Fitting a nanobody to ferrous iron transport protein A

A binder for this site on ferrous iron transport protein A, from a Bacillota bacterium, must serve two kinds of chemistry at once. Prolines and other nonpolar side chains invite burial, while nearby charges and backbone groups need new partners if they are to give up their water. The binder here is a nanobody of 119 residues.

Target sequence: MPLPFAPIGKQLRIVKIRGEEKNNKHLAALGLVPGESILLMSEQNGAVVINVKESRLGLDRAVSMGIEVVVIA

Starting nanobody: QVQLVESGGGLVQAGGSLRLSCAASGITSSISYMGWYRQAPGKERELVAGIFIRDGGTYYADSVKGRFTISRDNAKNTVYLQMNSLKPEDTAVYYCAARDTSGYYTDYWGQGTQVTVSS

Computed backbone of the complex, before any changes:
């Protein structure tokens, strides 16, 4: 499911990242790659705040909608 | 609190159409999105379509893109799922969902409506 629709506060695993290669390279530099675990902290109109590797990151809707996740647990 | 009530499910032949409705009532001012999920027997619940309330932006699962349309009536706090060209694989219980972003984020679910597509 796209990241904004995932449950708040549950551990998620990135299964796929859709979008342009340049954007995907930027996400990878921030630790956002398939297989990575993240936590959804907040969501507003598809814009999100996540926790990844003990850091918080804000993503706009265009980016967050391209990150597909599954719930771990 | 938000209450969600689905309607419009039923039995339909393959190739047919159904329109699902979901009426939201209660305190709806903080809903960020509404959407439709479905669950077939023995399968996990999956997101089918979603709509962001503030600007009407939509999402569709690849399996339904081009066949299903989500829409919203802002005046009535109602979302619709128009389902065209139905296939037996679309058979499931369809759930309406809404996320309220006031406080600690709460997801609300309807009780579900059965859609059965016969071949």

All structures are computed, and every effect on binding reflects how a structure prediction model rates the interface, with nothing measured. Residues are numbered sequentially along each chain, without an antibody numbering scheme. Each trial alters the nanobody and is compared with the working design, the best version up to that point.

The first trial is F52Y, in CDR2. The original phenylalanine lies against target residues F5, N45, G46, R61 and M65. The variant is predicted to bind more weakly. It cannot be placed reliably on the target, so the cause is uncertain, but the added hydroxyl may lack room or a partner.

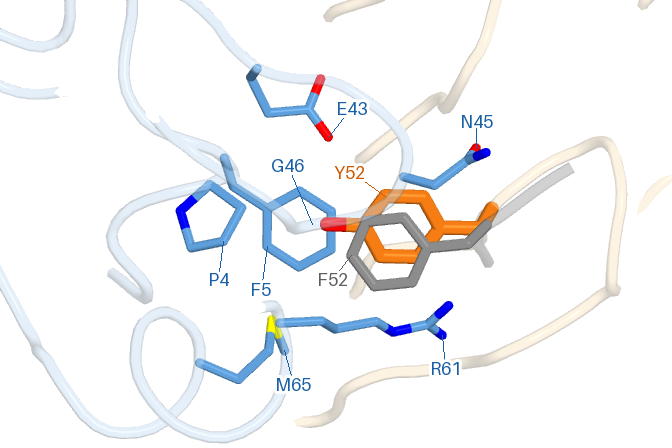
F52Y beside target F5, N45, G46, R61 and M65, with the old side chain in gray, the new one in orange and target residues in blue. Here and below, any dashes link polar atoms that lie close in one sampled model; the description keeps to bonds found in a majority of the models.

In CDR3, Y105L replaces a tyrosine that rests on the target's I8, S42 and E43. This design ranks worse. No dependable binding geometry emerges, though a purely nonpolar side chain may be a poor neighbor for serine and glutamate.

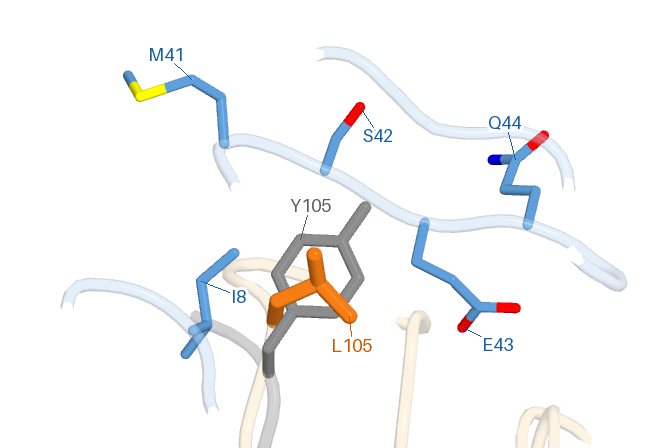
Y105L with target I8, S42 and E43.

Y105K exchanges the same tyrosine for a long, positively charged side chain. The swap is predicted to be neutral, and tyrosine stays. Lysine still touches target I8 and S42 but forms no salt bridge with E43. The aromatic ring appears dispensable, although charge alone buys nothing.

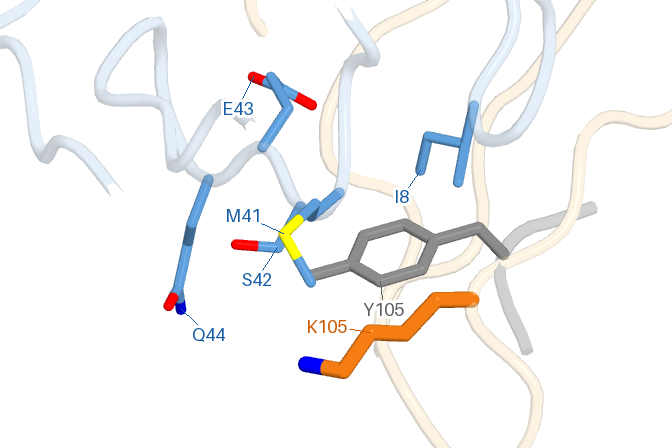
Y105K with target I8, S42 and E43.

Y105N puts a short amide against the same three target residues. The result is a predicted gain, and it becomes the working design. Asparagine keeps the contacts with I8 and S42 and hydrogen-bonds to the backbone of E43. Elsewhere, nanobody S32 gains a hydrogen bond to the backbone of target N45, and nanobody R99 settles against E43. A compact polar group probably lets the binder sit closer to this strand.

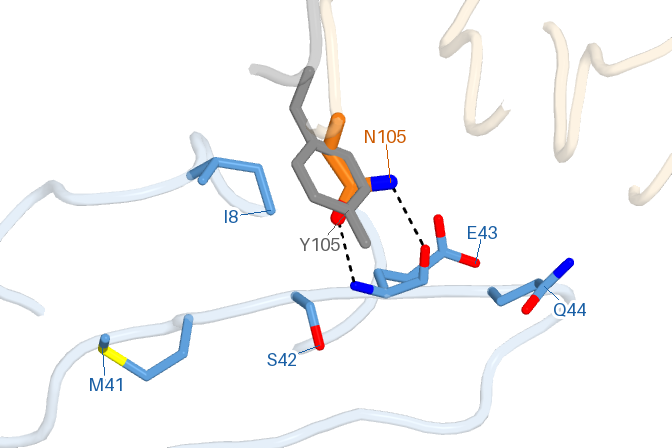
Y105N with target I8, S42 and E43.

D55N removes the charge from a CDR2 aspartate that forms a salt bridge with target R61. The variant is a poorer predicted binder. Asparagine still hydrogen-bonds to R61, and nanobody F52 picks up a contact with target P4. Since the shape hardly changes, the lost charge pairing is the likely cost.

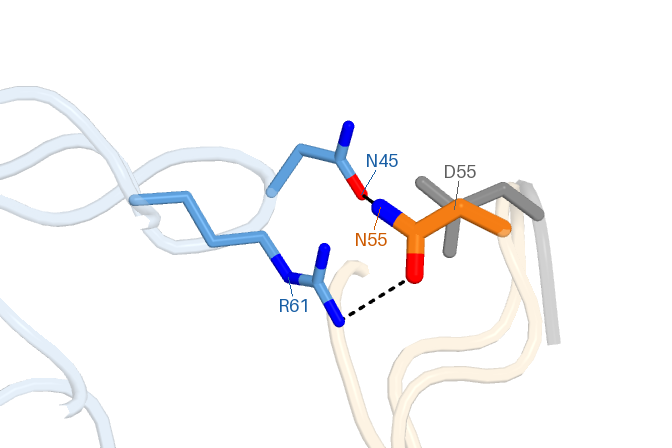
D55N with target N45 and R61.

F52I substitutes a branched aliphatic group for the ring that spans five target residues. It ranks worse. Isoleucine reaches target F5 and N45 but loses G46, R61 and M65, which suggests that hydrophobicity is insufficient without the ring's reach and flat face.

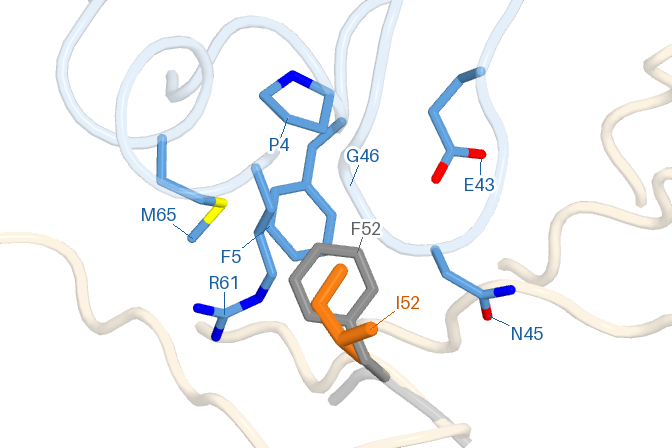
F52I with target F5, N45, G46, R61 and M65.

Y59H alters a CDR2 tyrosine that, in the working design, covers target P2 and F5. The swap is predicted to be deleterious. Histidine keeps both contacts and adds M65, and nanobody Y33 now meets target E43, but nanobody S32 loses its bond to the N45 backbone. The contacts give no clear explanation, although a smaller, more polar ring may cover this nonpolar patch less well.

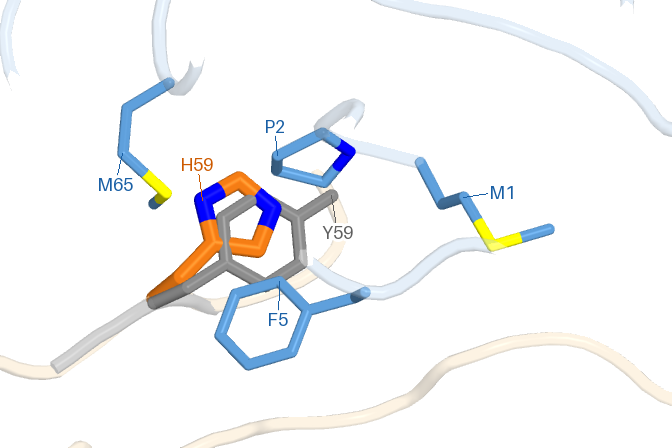
Y59H with target P2, F5 and M65.

The next trial combines F52I with G57A, again replacing the ring while adding a methyl group to a glycine that only grazes target R61. The pair brings a large predicted loss. The complex is too uncertain to read. Because F52I alone costs less, alanine probably adds to the damage, perhaps by restricting the CDR2 backbone.

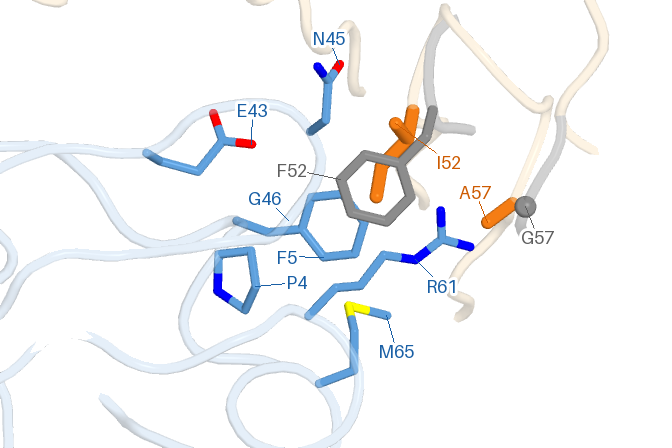
F52I and G57A with target F5, N45, G46, R61 and M65.

F52L offers leucine to the pocket between target F5, N45, G46, R61 and M65. This variant is predicted to bind much more weakly, and phenylalanine remains. With no reliable placement to inspect, one can only infer that leucine, like isoleucine, cannot fill the ring's space.

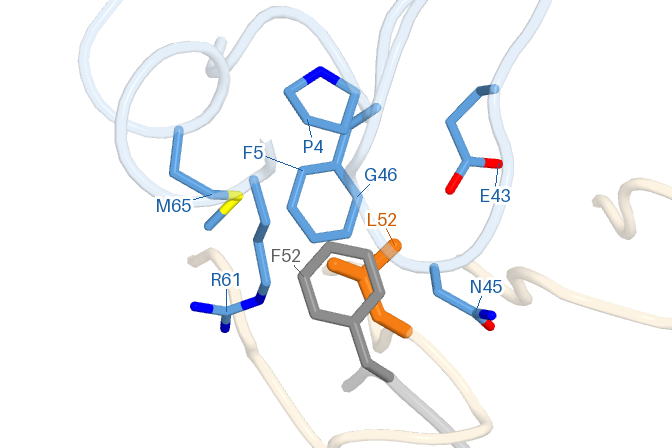
F52L with target F5, N45, G46, R61 and M65.

T101H and S102G arrive together in CDR3. The threonine only brushes target E43 and Q44, and the serine has no lasting contact. The double variant is a better predicted binder, and both swaps enter the working design. Histidine lies against Q44, while glycine stays clear of the target. Nanobody Y33 gains a contact with E43 as nanobody R99 loses its close packing there. Better coverage of Q44 or a freer loop could be responsible, and this trial cannot separate them.

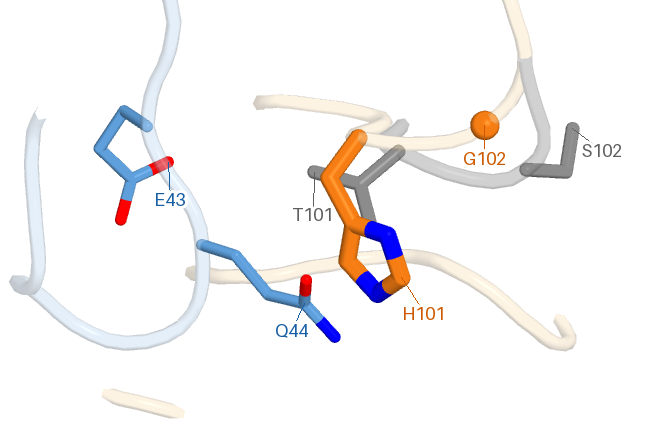
T101H and S102G with target E43 and Q44.

In CDR1, S32A deletes the hydroxyl of a serine that hydrogen-bonds to target E43 and to the backbone of N45. The design ranks far worse. Alanine makes no persistent contact, and nanobody Y33 leaves E43 as R99 moves back against it. So large an effect from one oxygen suggests that the serine's bonds anchor this part of the interface.

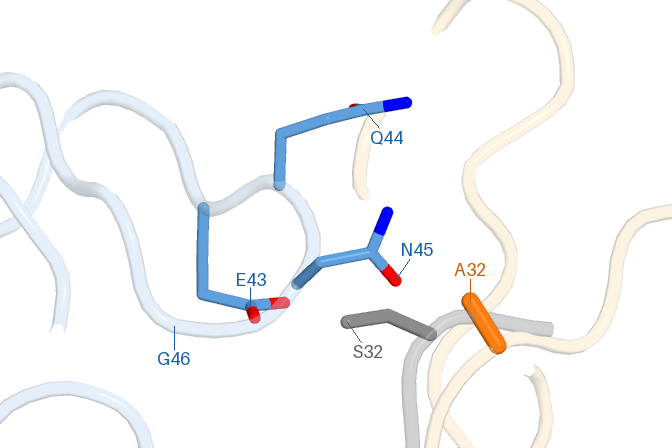
S32A with target E43, Q44 and N45.

D55E keeps the negative charge that pairs with target R61 but extends it by one methylene. The predicted loss is large. The model finds no trustworthy arrangement of the complex. Taken with D55N, this implies that the position needs both the charge and the short reach of aspartate.

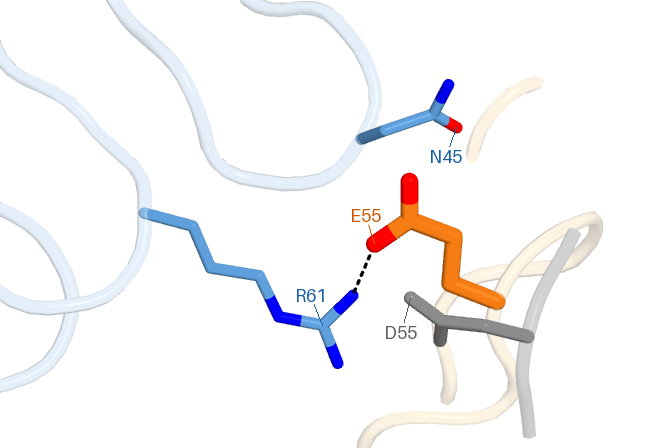
D55E with target N45 and R61.

F52W enlarges the ring that sits among target F5, N45, G46, R61 and M65. It is a much poorer predicted binder. Tryptophan retains all these contacts and hydrogen-bonds to target E43, and nanobody H101 also gains contacts with E43. However, nanobody S32 loses both hydrogen bonds and Y33 loses its contact with E43. The extra bulk apparently displaces CDR1, showing how a side chain can gain contacts at its neighbors' expense.

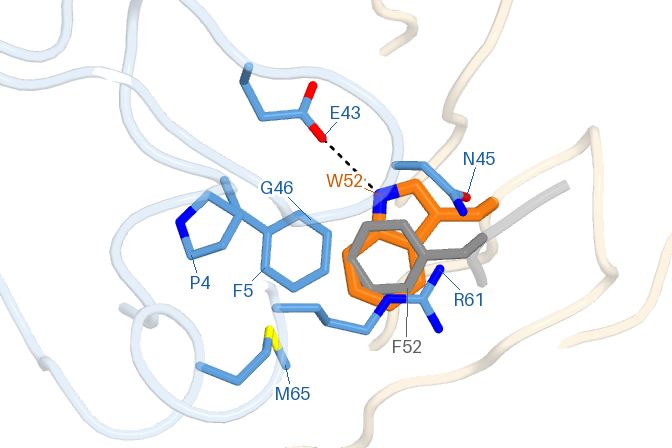
F52W with target F5, E43, N45, G46, R61 and M65.

N105Y restores the starting tyrosine in place of the asparagine that touches target I8 and S42 and bonds to the E43 backbone. The reversal ranks far worse. Tyrosine touches I8 and E43 but gives up S42 and the backbone bond, while nanobody S32 loses its bond to N45 and Y33 leaves E43. The asparagine thus seems to support CDR1 as well as making its own contacts.

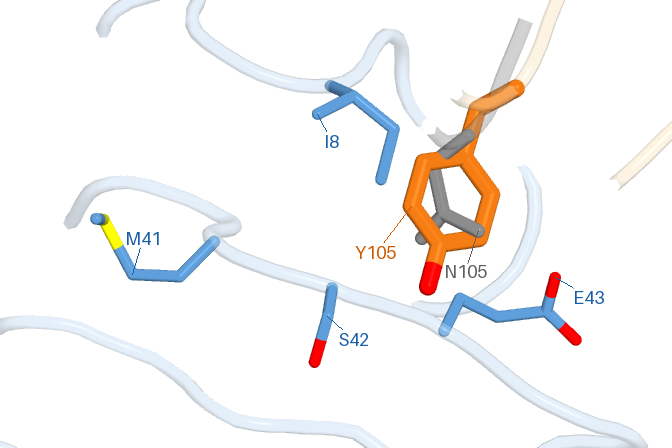
N105Y with target I8, S42 and E43.

Y33R replaces a CDR1 tyrosine lying against target F5 and E43. Predicted binding is essentially unchanged, and the swap is not kept. Arginine still touches F5 and bonds to the backbone of target P4, and nanobody R99 packs against E43 again. Meanwhile nanobody S32 loses both bonds and Y59 loses F5. The new interactions may offset the old, so the S32 bonds are not indispensable in every setting.

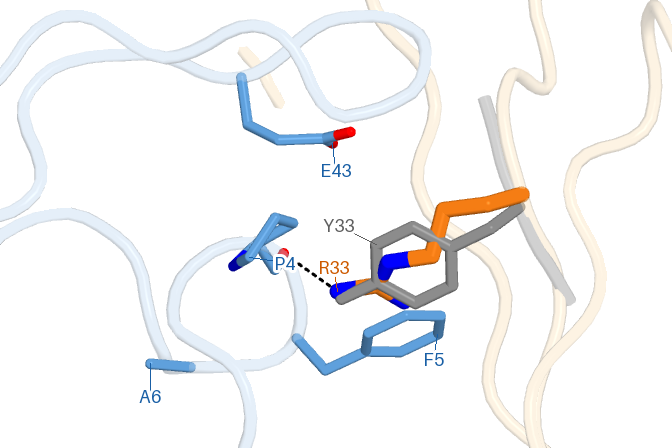
Y33R with target P4, F5 and E43.

R99N and H101N are tried together. The arginine bonds to the backbone of target P4 and A6, touches I8 and forms a salt bridge with E43, while the histidine rests on Q44. The variant is predicted to bind far more weakly. No credible complex is modelled. Losing an arginine that links two target segments is a plausible cause, but neither swap is tested alone.

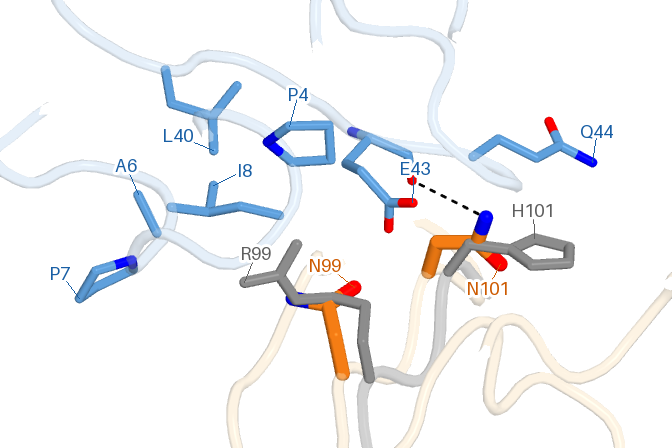
R99N and H101N with target P4, A6, I8, E43 and Q44.

D107R reverses the charge of a CDR3 aspartate that makes only glancing contact with target P7 and I8. The design is predicted to bind much more tightly and becomes the working design. Arginine lies along P7 and hydrogen-bonds to the backbone of target F5. Nanobody Y33 also gains a bond to the P4 backbone, and N105 packs against E43. No new salt bridge appears, so the benefit probably comes from reach and from donating a hydrogen bond to a backbone carbonyl, which a charged aspartate cannot do.

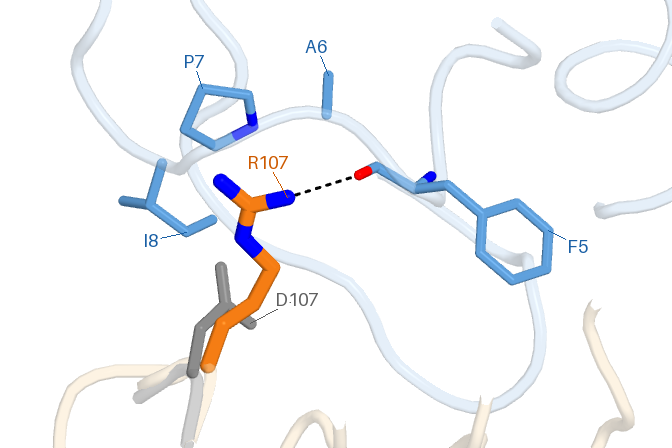
D107R with target F5, P7 and I8.

H101S shrinks the side chain that rests on target Q44. The design ranks about the same, so histidine stays. Serine keeps the Q44 contact and adds a hydrogen bond to the E43 backbone. The histidine ring therefore seems optional here.

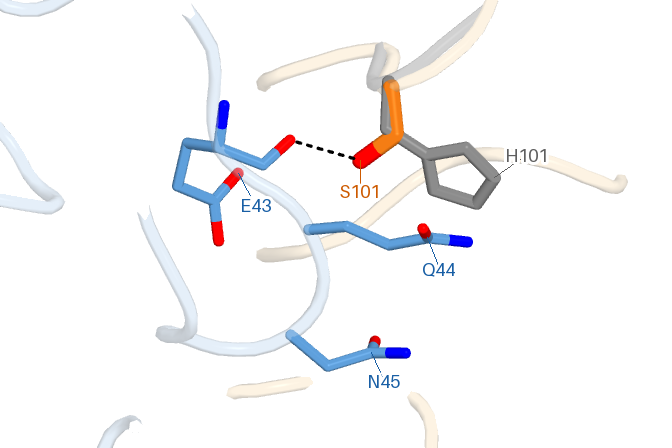
H101S with target E43, Q44 and N45.

S32N puts a larger polar group in place of the serine that bonds to target E43 and the N45 backbone. The swap is predicted to be strongly deleterious. Asparagine keeps those bonds, adds one to the E43 backbone and presses against E43 and Q44. Yet nanobody Y33 loses its bond to target P4, and Y59 loses F5. The larger side chain may lever the binder away from the target's N-terminal segment.

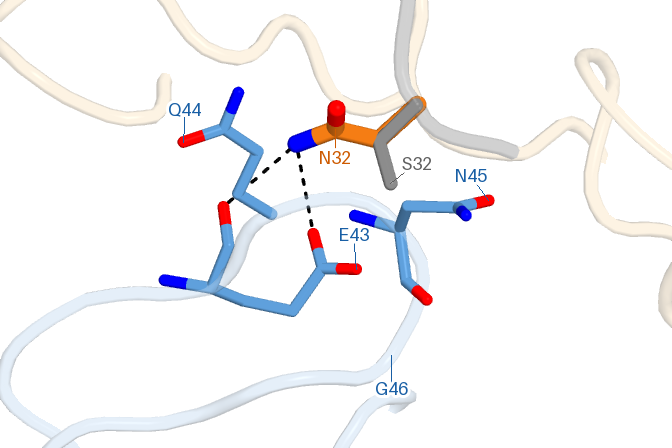
S32N with target E43, Q44 and N45.

The best design overall carries T101H, S102G, Y105N and D107R, all in CDR3. It is a far better predicted binder than the starting nanobody, and its interface is modelled with confidence.

Final nanobody: QVQLVESGGGLVQAGGSLRLSCAASGITSSISYMGWYRQAPGKERELVAGIFIRDGGTYYADSVKGRFTISRDNAKNTVYLQMNSLKPEDTAVYYCAARDHGGYNTRYWGQGTQVTVSS

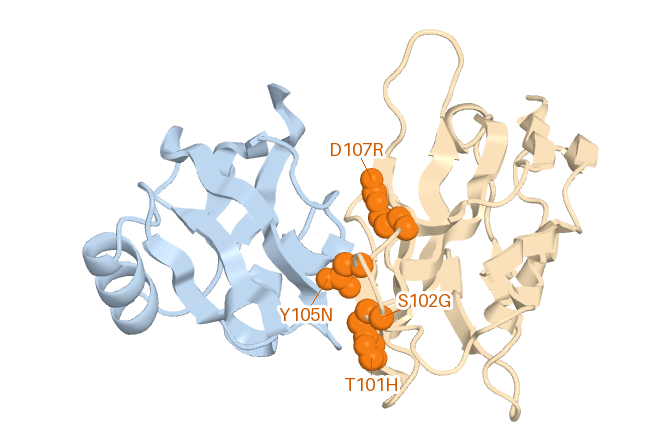
The whole final complex, with the target in pale blue, the nanobody in pale orange and side chains that differ from the start as orange spheres.

The predictions favor a binder that holds the target's N-terminal segment and its S42 to G46 stretch together. Target F5 is surrounded by nanobody Y33, L47, F52 and Y59, while Y33, Y37, R99 and R107 hydrogen-bond to the backbone from P4 to A6. A long donor such as arginine is favored at nanobody position 107, and R99 also pairs with target E43. Along the second stretch, small polar side chains do best: serine at nanobody position 32 and asparagine at 105, with either histidine or serine at 101. In CDR2, the preferences are phenylalanine at 52, tyrosine over histidine at 59, and aspartate at 55 facing target R61.

The same predictions argue against aliphatic or enlarged side chains at nanobody position 52, a neutral or longer one at 55, leucine or tyrosine at 105, and removing the hydroxyl or adding bulk at 32. On this target, a new contact is expected to help most when it leaves the neighboring hydrogen bonds in place.